Client: The target is a restriction endonuclease domain-containing protein from Pseudomonadota.

Target sequence: MFQLEVKRWLMEYRFPPSDGWNLTVDVDAMERANGGRHTAGKKEVAAVAEAALRSAGAHIVAHPVHGRADMVATKPGAPTFVIEVEGDSSRQKEQAMYSALGQLILSMGSADENIKYLLAVPDSKEWERQLLKIPARVKLQLGLEALLVSERGIRLV

Starting minibinder: MSLEEELEEFEEEMDELGERAMELLFEIVEKALENASPEERKEIREFAKHFEKNMPKHIKEMKREFKEEMKKKKKKKKKKKKK

Predicted starting complex, target first:
Amino acid sequence: MFQLEVKRWLMEYRFPPSDGWNLTVDVDAMERANGGRHTAGKKEVAAVAEAALRSAGAHIVAHPVHGRADMVATKPGAPTFVIEVEGDSSRQKEQAMYSALGQLILSMGSADENIKYLLAVPDSKEWERQLLKIPARVKLQLGLEALLVSERGIRLV
Amino acid sequence: MSLEEELEEFEEEMDELGERAMELLFEIVEKALENASPEERKEIREFAKHFEKNMPKHIKEMKREFKEEMKKKKKKKKKKKKK
Repeated sequence: MFQLEVKRWLMEYRFPPSDGWNLTVDVDAMERANGGRHTAGKKEVAAVAEAALRSAGAHIVAHPVHGRADMVATKPGAPTFVIEVEGDSSRQKEQAMYSALGQLILSMGSADENIKYLLAVPDSKEWERQLLKIPARVKLQLGLEALLVSERGIRLV
Repeated sequence: MSLEEELEEFEEEMDELGERAMELLFEIVEKALENASPEERKEIREFAKHFEKNMPKHIKEMKREFKEEMKKKKKKKKKKKKK
């Protein structure tokens, strides 16, 4: 499952605009052309996922405040979710996971108490093994949830 | 500003971001270690070690991707002429 597909299914199951979520989704040129930064030849798959995001009412734009984040989700009465997304690619999953954590840590720096952080990746044994390397006490200190995403649903790790 | 100067400025910015990320990680690790069991401490230290190993790789990749983007801009577009 490529990065833009993970963004689509995360929106559909966790942050649907039809349920009042205001969702921004940052989509770069490599995601549109290849399905992600470390993939090739997945333009048709990327186009389907982007169309689903737009059709559901997501805003395909970098967030004005959290511009490094892949997705930002807000809803009245809920915390703001700042989201990093990884997909399947030629890059090693361990490196991709620590890269995503680095981006999340760099997004933390404000005193805003009503922000939650998410790391979302494809639902596979290999990705689950990587997410399990994040100690529970570290997730607690980060205010981080780690999610496995598929076309059938999401699972908290 | 020249392309060379833009690349240099971006690379310095990425190095600073990498250093800041490591500082924030170590603060988080110190808090996570408070009242942690010996087994939890082992997990937290191993996690921190792998993060420290991978952060320079991430920064290097960000620099490489920016350089490739600037090359594409140069190929696709000439600077707009003033009229």

Consultant: Every structure here, and every gain, loss or tie in binding, is computed rather than measured.

Client: What do F51M, E65D and K71M do to the binder?

Consultant: They improve predicted binding, and this becomes the working design. M51 keeps the target's Y98 and L101 but gives up G102 and I105. D65 loses a salt bridge to target R37, and position 71 has no steady contact either way. Meanwhile, binder L24, M55 and I59 gain contacts with target M108, I105 and L106, respectively. Flexible methionine may let the helices settle closer, though no mutation is tested alone.

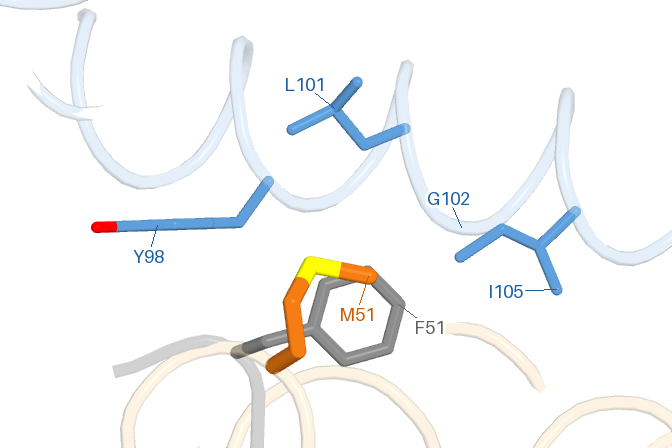
F51M beside target Y98, L101, G102 and I105, with the old side chain gray, the new one orange and target residues blue. Each close-up shows one of several predicted models, with close polar atoms joined by dashes; the description keeps to bonds found in a majority of the models.

Client: What about F47N with N54W?

Consultant: Predicted binding is sharply reduced, and no reliable bound structure emerges. Binder F47 lies against target Y98, L101, I134, P135 and V138, a hydrophobic patch that small, polar asparagine probably cannot cover. Tryptophan at 54 might also crowd target Y98.

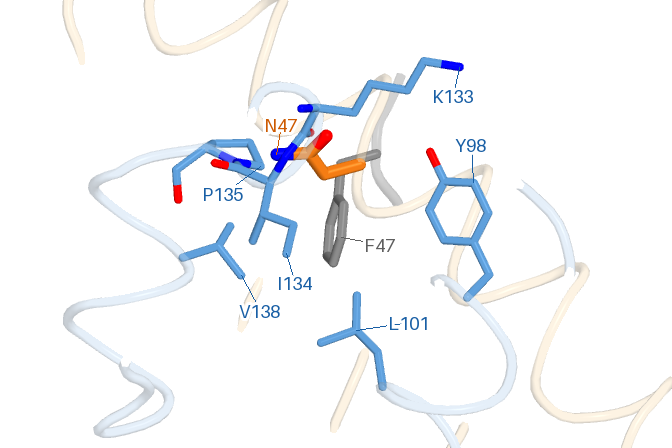
F47N, laid onto the earlier design's pose, with target Y98, L101, I134, P135 and V138.

Client: And A32L, N54Q and M62E?

Consultant: These greatly reduce predicted binding. L32 adds target Q141 to alanine's contacts with R137 and V138, and Q54 adds target S99, but binder E34 loses its backbone hydrogen bond to R137. E62 also gives up methionine's packing against target L106. The larger leucine may displace the binder's loop, and a charge may suit position 62 poorly.

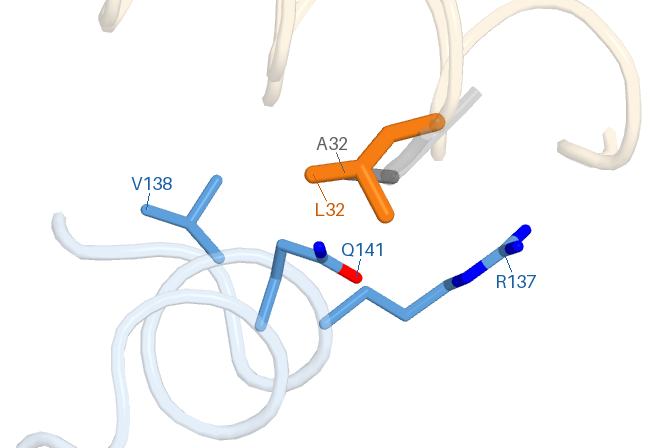
A32L with target R137, V138 and Q141.

Client: How does I59N with E61A fare?

Consultant: Predicted binding falls steeply. Binder I59 rests on target L106 and E61 pairs with target R91, whereas neither replacement makes a steady contact. Losing a hydrophobic contact and a charge pair together probably loosens the second helix.

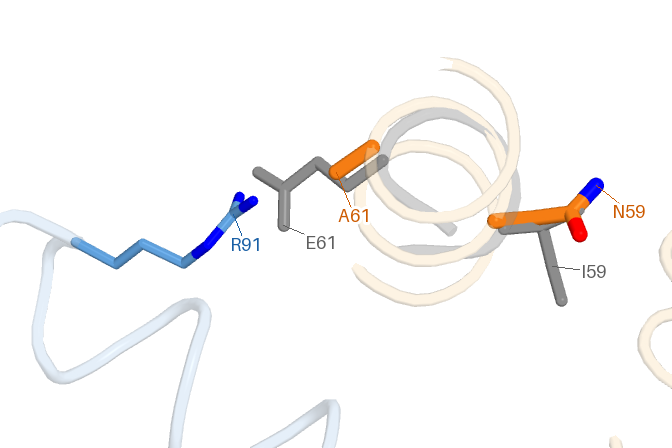
E61A and I59N with target R91, the old binder laid onto the new pose.

Client: Suppose we make L24K, A36I and E61M.

Consultant: Predicted binding is much reduced, and the binder cannot be placed with confidence. Its L24, A36 and E61 normally meet target M108, R137 and R91, respectively. A charge at a hydrophobic contact, added bulk in the loop and a lost salt bridge are all plausible causes.

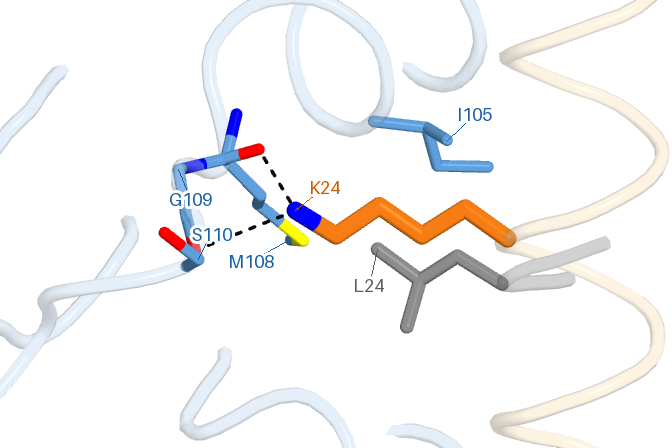
L24K near target I105 and M108.

Client: What happens with E40Y, F47I and M62L?

Consultant: There is a large reduction in predicted binding, with no dependable pose. Tyrosine cannot reproduce binder E40's salt bridge to target R137, and isoleucine may cover less of the target than F47's ring. L62 conserves the hydrophobic character of a methionine that contacts target L106.

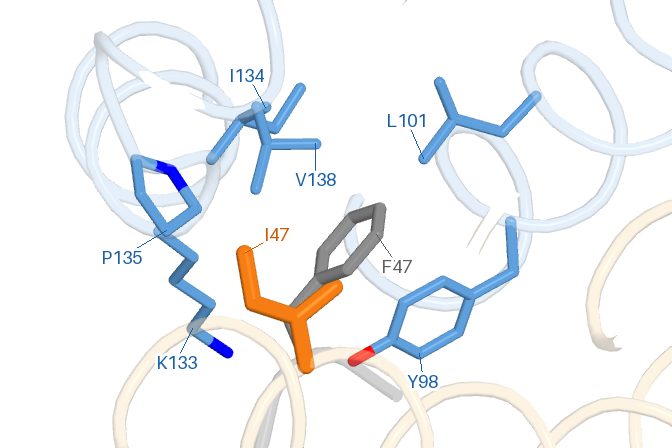
F47I with target Y98, L101, I134, P135 and V138.

Client: And F10A, A21M and I44A?

Consultant: Predicted binding drops heavily, leaving the binding mode uncertain. Binder I44 nestles against target P135, R137 and V138, so alanine likely leaves a gap. Binder A21 sits against target L106, while F10 only grazes target R68. The individual effects cannot be separated.

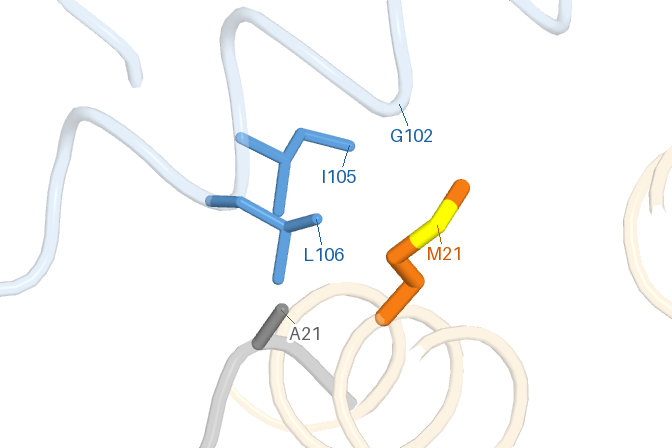
A21M near target G102, I105 and L106.

Client: What do L17V, L25F and N54S give?

Consultant: Predicted binding is essentially unchanged, so the working design stays. The shorter V17 and S54 only brush target L106 and Y98, while F25 keeps leucine's contact with target I105, which binder A21 now also reaches. Close packing at 17 and 54 seems dispensable in this combination.

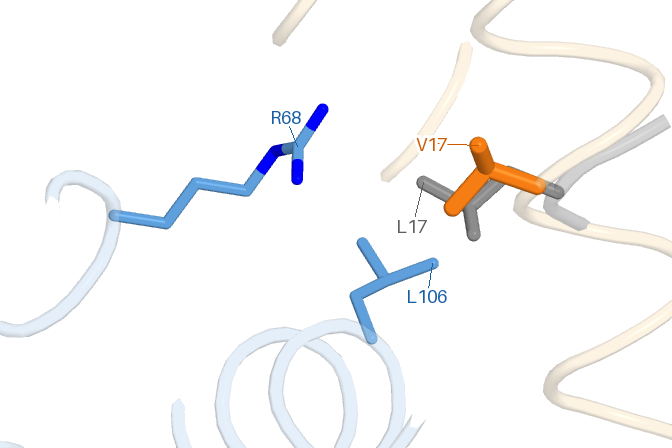
L17V with target R68 and L106.

Client: How about M14F with L17I?

Consultant: That pair reduces predicted binding. F14 loses methionine's faint contact with target R68, and I17 mostly withdraws from target L106. Binder F66 picks up R68, but H58's hydrogen bond to target Q103 and E61's salt bridge to target R91 disappear. Those more distant losses may explain the decline.

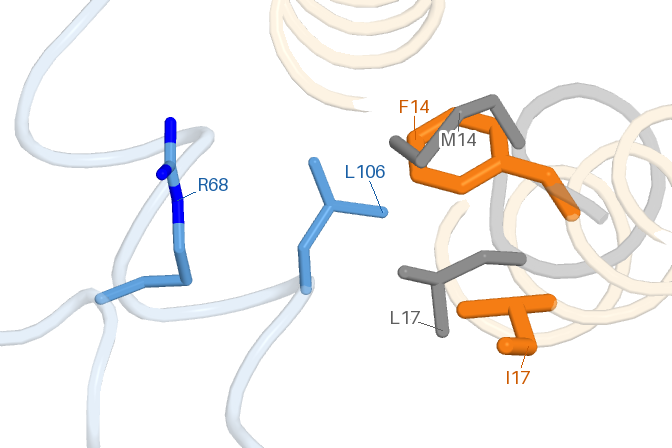
L17I and M14F with target R68 and L106.

Client: What comes of M14Q, E40H and M55K?

Consultant: Predicted binding is strongly reduced. The pose shifts, with H40 losing the salt bridge to target R137 and K55 leaving target G102 and I105. Q14, like methionine, just skims target R68. New contacts with target K133 and E94 apparently cannot make up for these losses and the binder loop's weaker hold on R137.

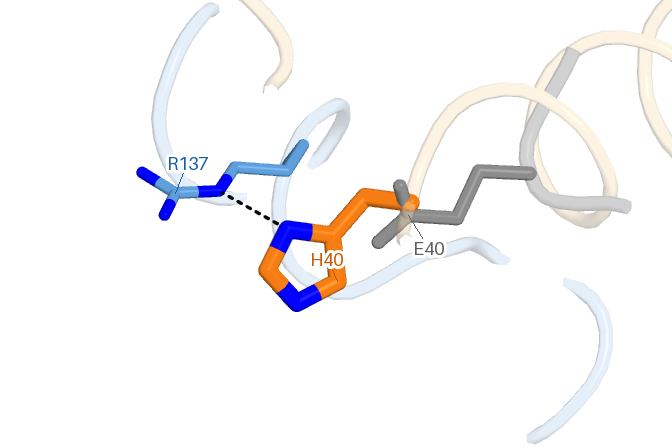
E40H with target R137.

Client: And L17D with M55L?

Consultant: Predicted binding is improved, making this the new working design. D17 trades packing on target L106 for a salt bridge with target R68. L55 stays against target G102, although it lets go of I105. The new charge pair is an appealing explanation, but the two mutations share the credit.

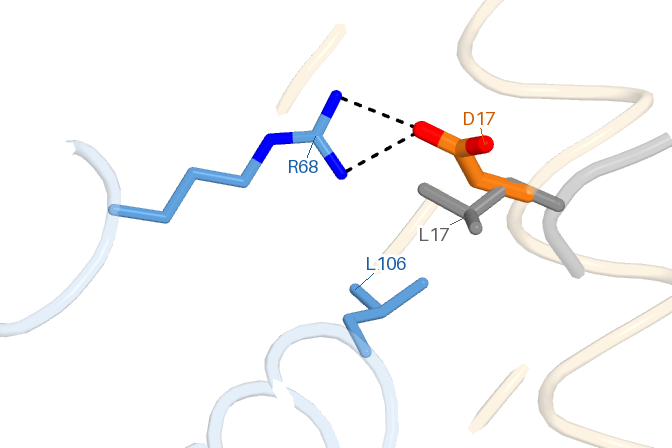
L17D with target R68 and L106.

Client: From there, what about A21V, F47M and N54D?

Consultant: They cut predicted binding severely, and no trustworthy pose results. Methionine may lack the broad face that binder F47 offers the hydrophobic patch. V21 also adds branching beside target I105 and L106, and D54 brings a charge to the position facing target Y98.

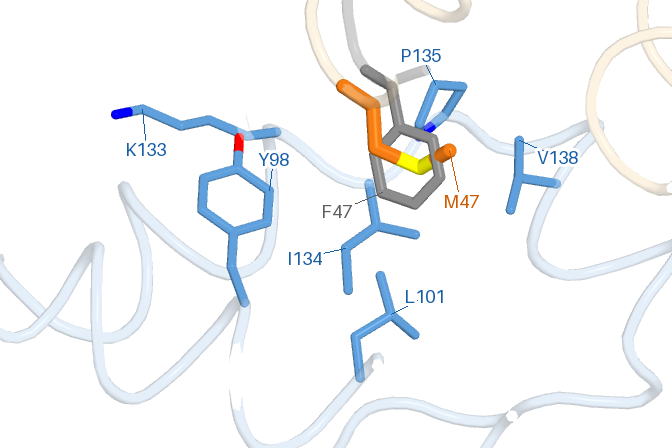
F47M with target Y98, L101, I134, P135 and V138.

Client: How do A21M, H58W and E61D do?

Consultant: Predicted binding is reduced. W58 still lies against target S99 and Q103 but lacks histidine's hydrogen bonds to them, and the shorter D61 loses the salt bridge with target R91. M21 keeps target L106 while exchanging I105 for G102. Binder L24, L55 and I59 each lose a hydrophobic contact.

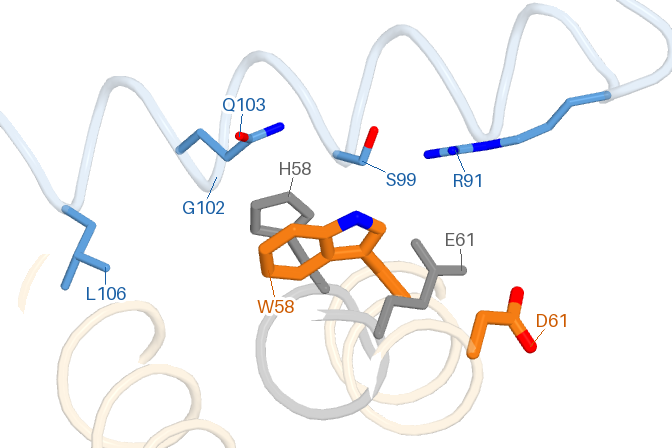
H58W and E61D with target R91, S99, Q103 and L106.

Client: What about M14A, D17Y and L24Y?

Consultant: The result is lower predicted binding. Y17 packs against target L106 and hydrogen-bonds to its backbone, but forfeits the salt bridge with R68. Y24 keeps target M108 without I105, and A14 makes no steady contact. Binder E61 also parts from target R91, so two lost charge pairs may outweigh the gains.

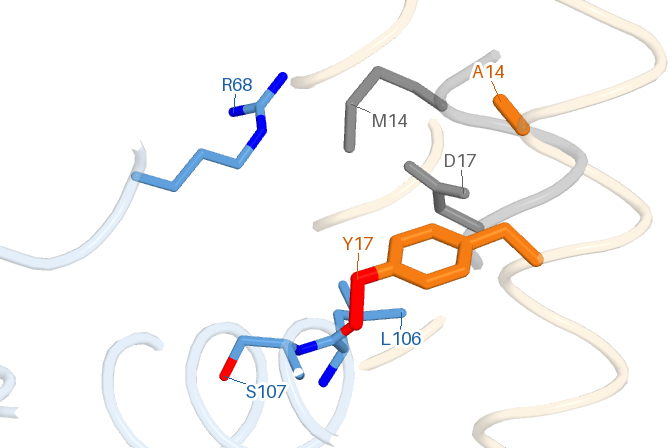
D17Y and M14A with target R68 and L106.

Client: And E13I, A21G and M62L?

Consultant: Predicted binding holds about level, and the working design is retained. G21 gives up most of alanine's packing on target I105 and L106, perhaps offset by binder L55 reaching L106. I13 only grazes target R68, and L62 touches target Q103 and L106 as lightly as methionine does.

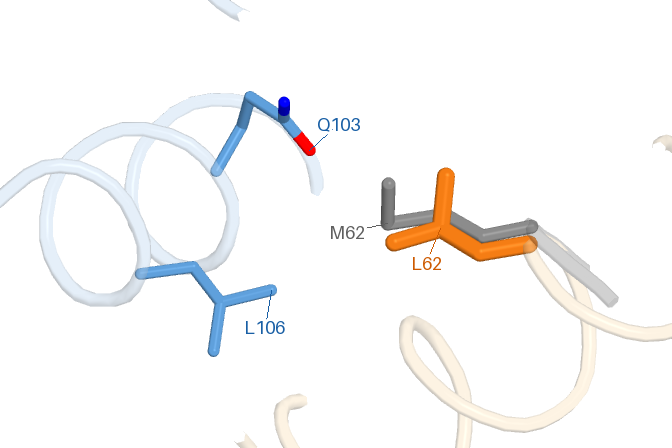
M62L with target Q103 and L106.

Client: What if we make just H58W and E61D?

Consultant: Predicted binding is reduced here too, so the earlier decline does not require A21M. W58 hydrogen-bonds to target S99 and spreads onto G102 and L106, but the Q103 hydrogen bond and R91 salt bridge are gone. Binder L55 and I59 lose G102 and L106, suggesting that the large ring displaces its neighbors.

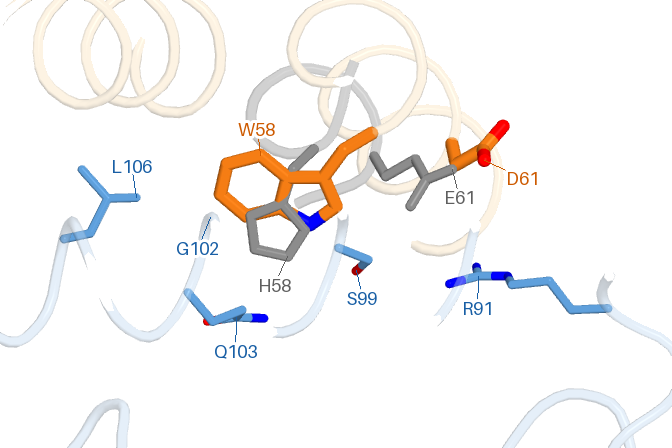
H58W and E61D with target R91, S99, G102, Q103 and L106.

Client: Which design is best overall?

Consultant: The one carrying L17D, F51M, M55L, E65D and K71M. Its predicted binding is greatly improved over the start, with a confidently modelled interface.

Final sequence: MSLEEELEEFEEEMDEDGERAMELLFEIVEKALENASPEERKEIREFAKHMEKNLPKHIKEMKRDFKEEMMKKKKKKKKKKKK

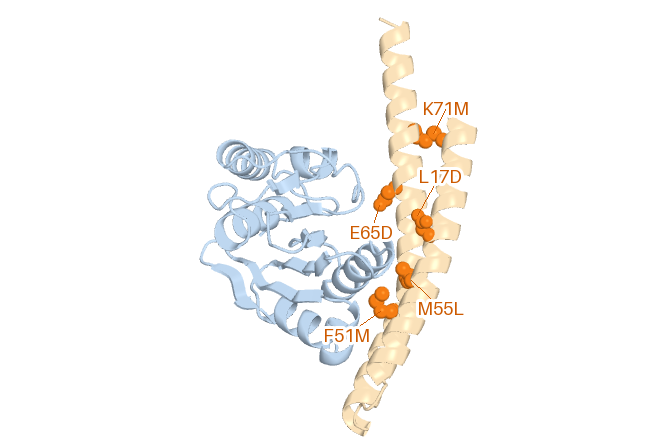
The final complex, with the target pale blue, the binder pale orange and side chains that differ from the start as orange spheres.

Client: So what does this target want from a binder?

Consultant: The predictions favor hydrophobic packing flanked by acidic side chains. Binder F47 covers the patch between target Y98 and V138, supported by I44 and M51, while L24, L55 and I59 cover the stretch from target G102 to M108. Binder D17, E40 and E61 pair with target R68, R137 and R91, respectively. H58 supplies hydrogen bonds to target S99 and Q103, and the binder's loop backbone holds R137 beside small alanines at 32 and 36.

The predictions disfavor designs that replace F47, shrink I44, put polar side chains at 24, 55 or 59, enlarge 32 or 58, or break those salt bridges. Because the mutations come in groups, these are lessons about combinations, and each single position is less certain.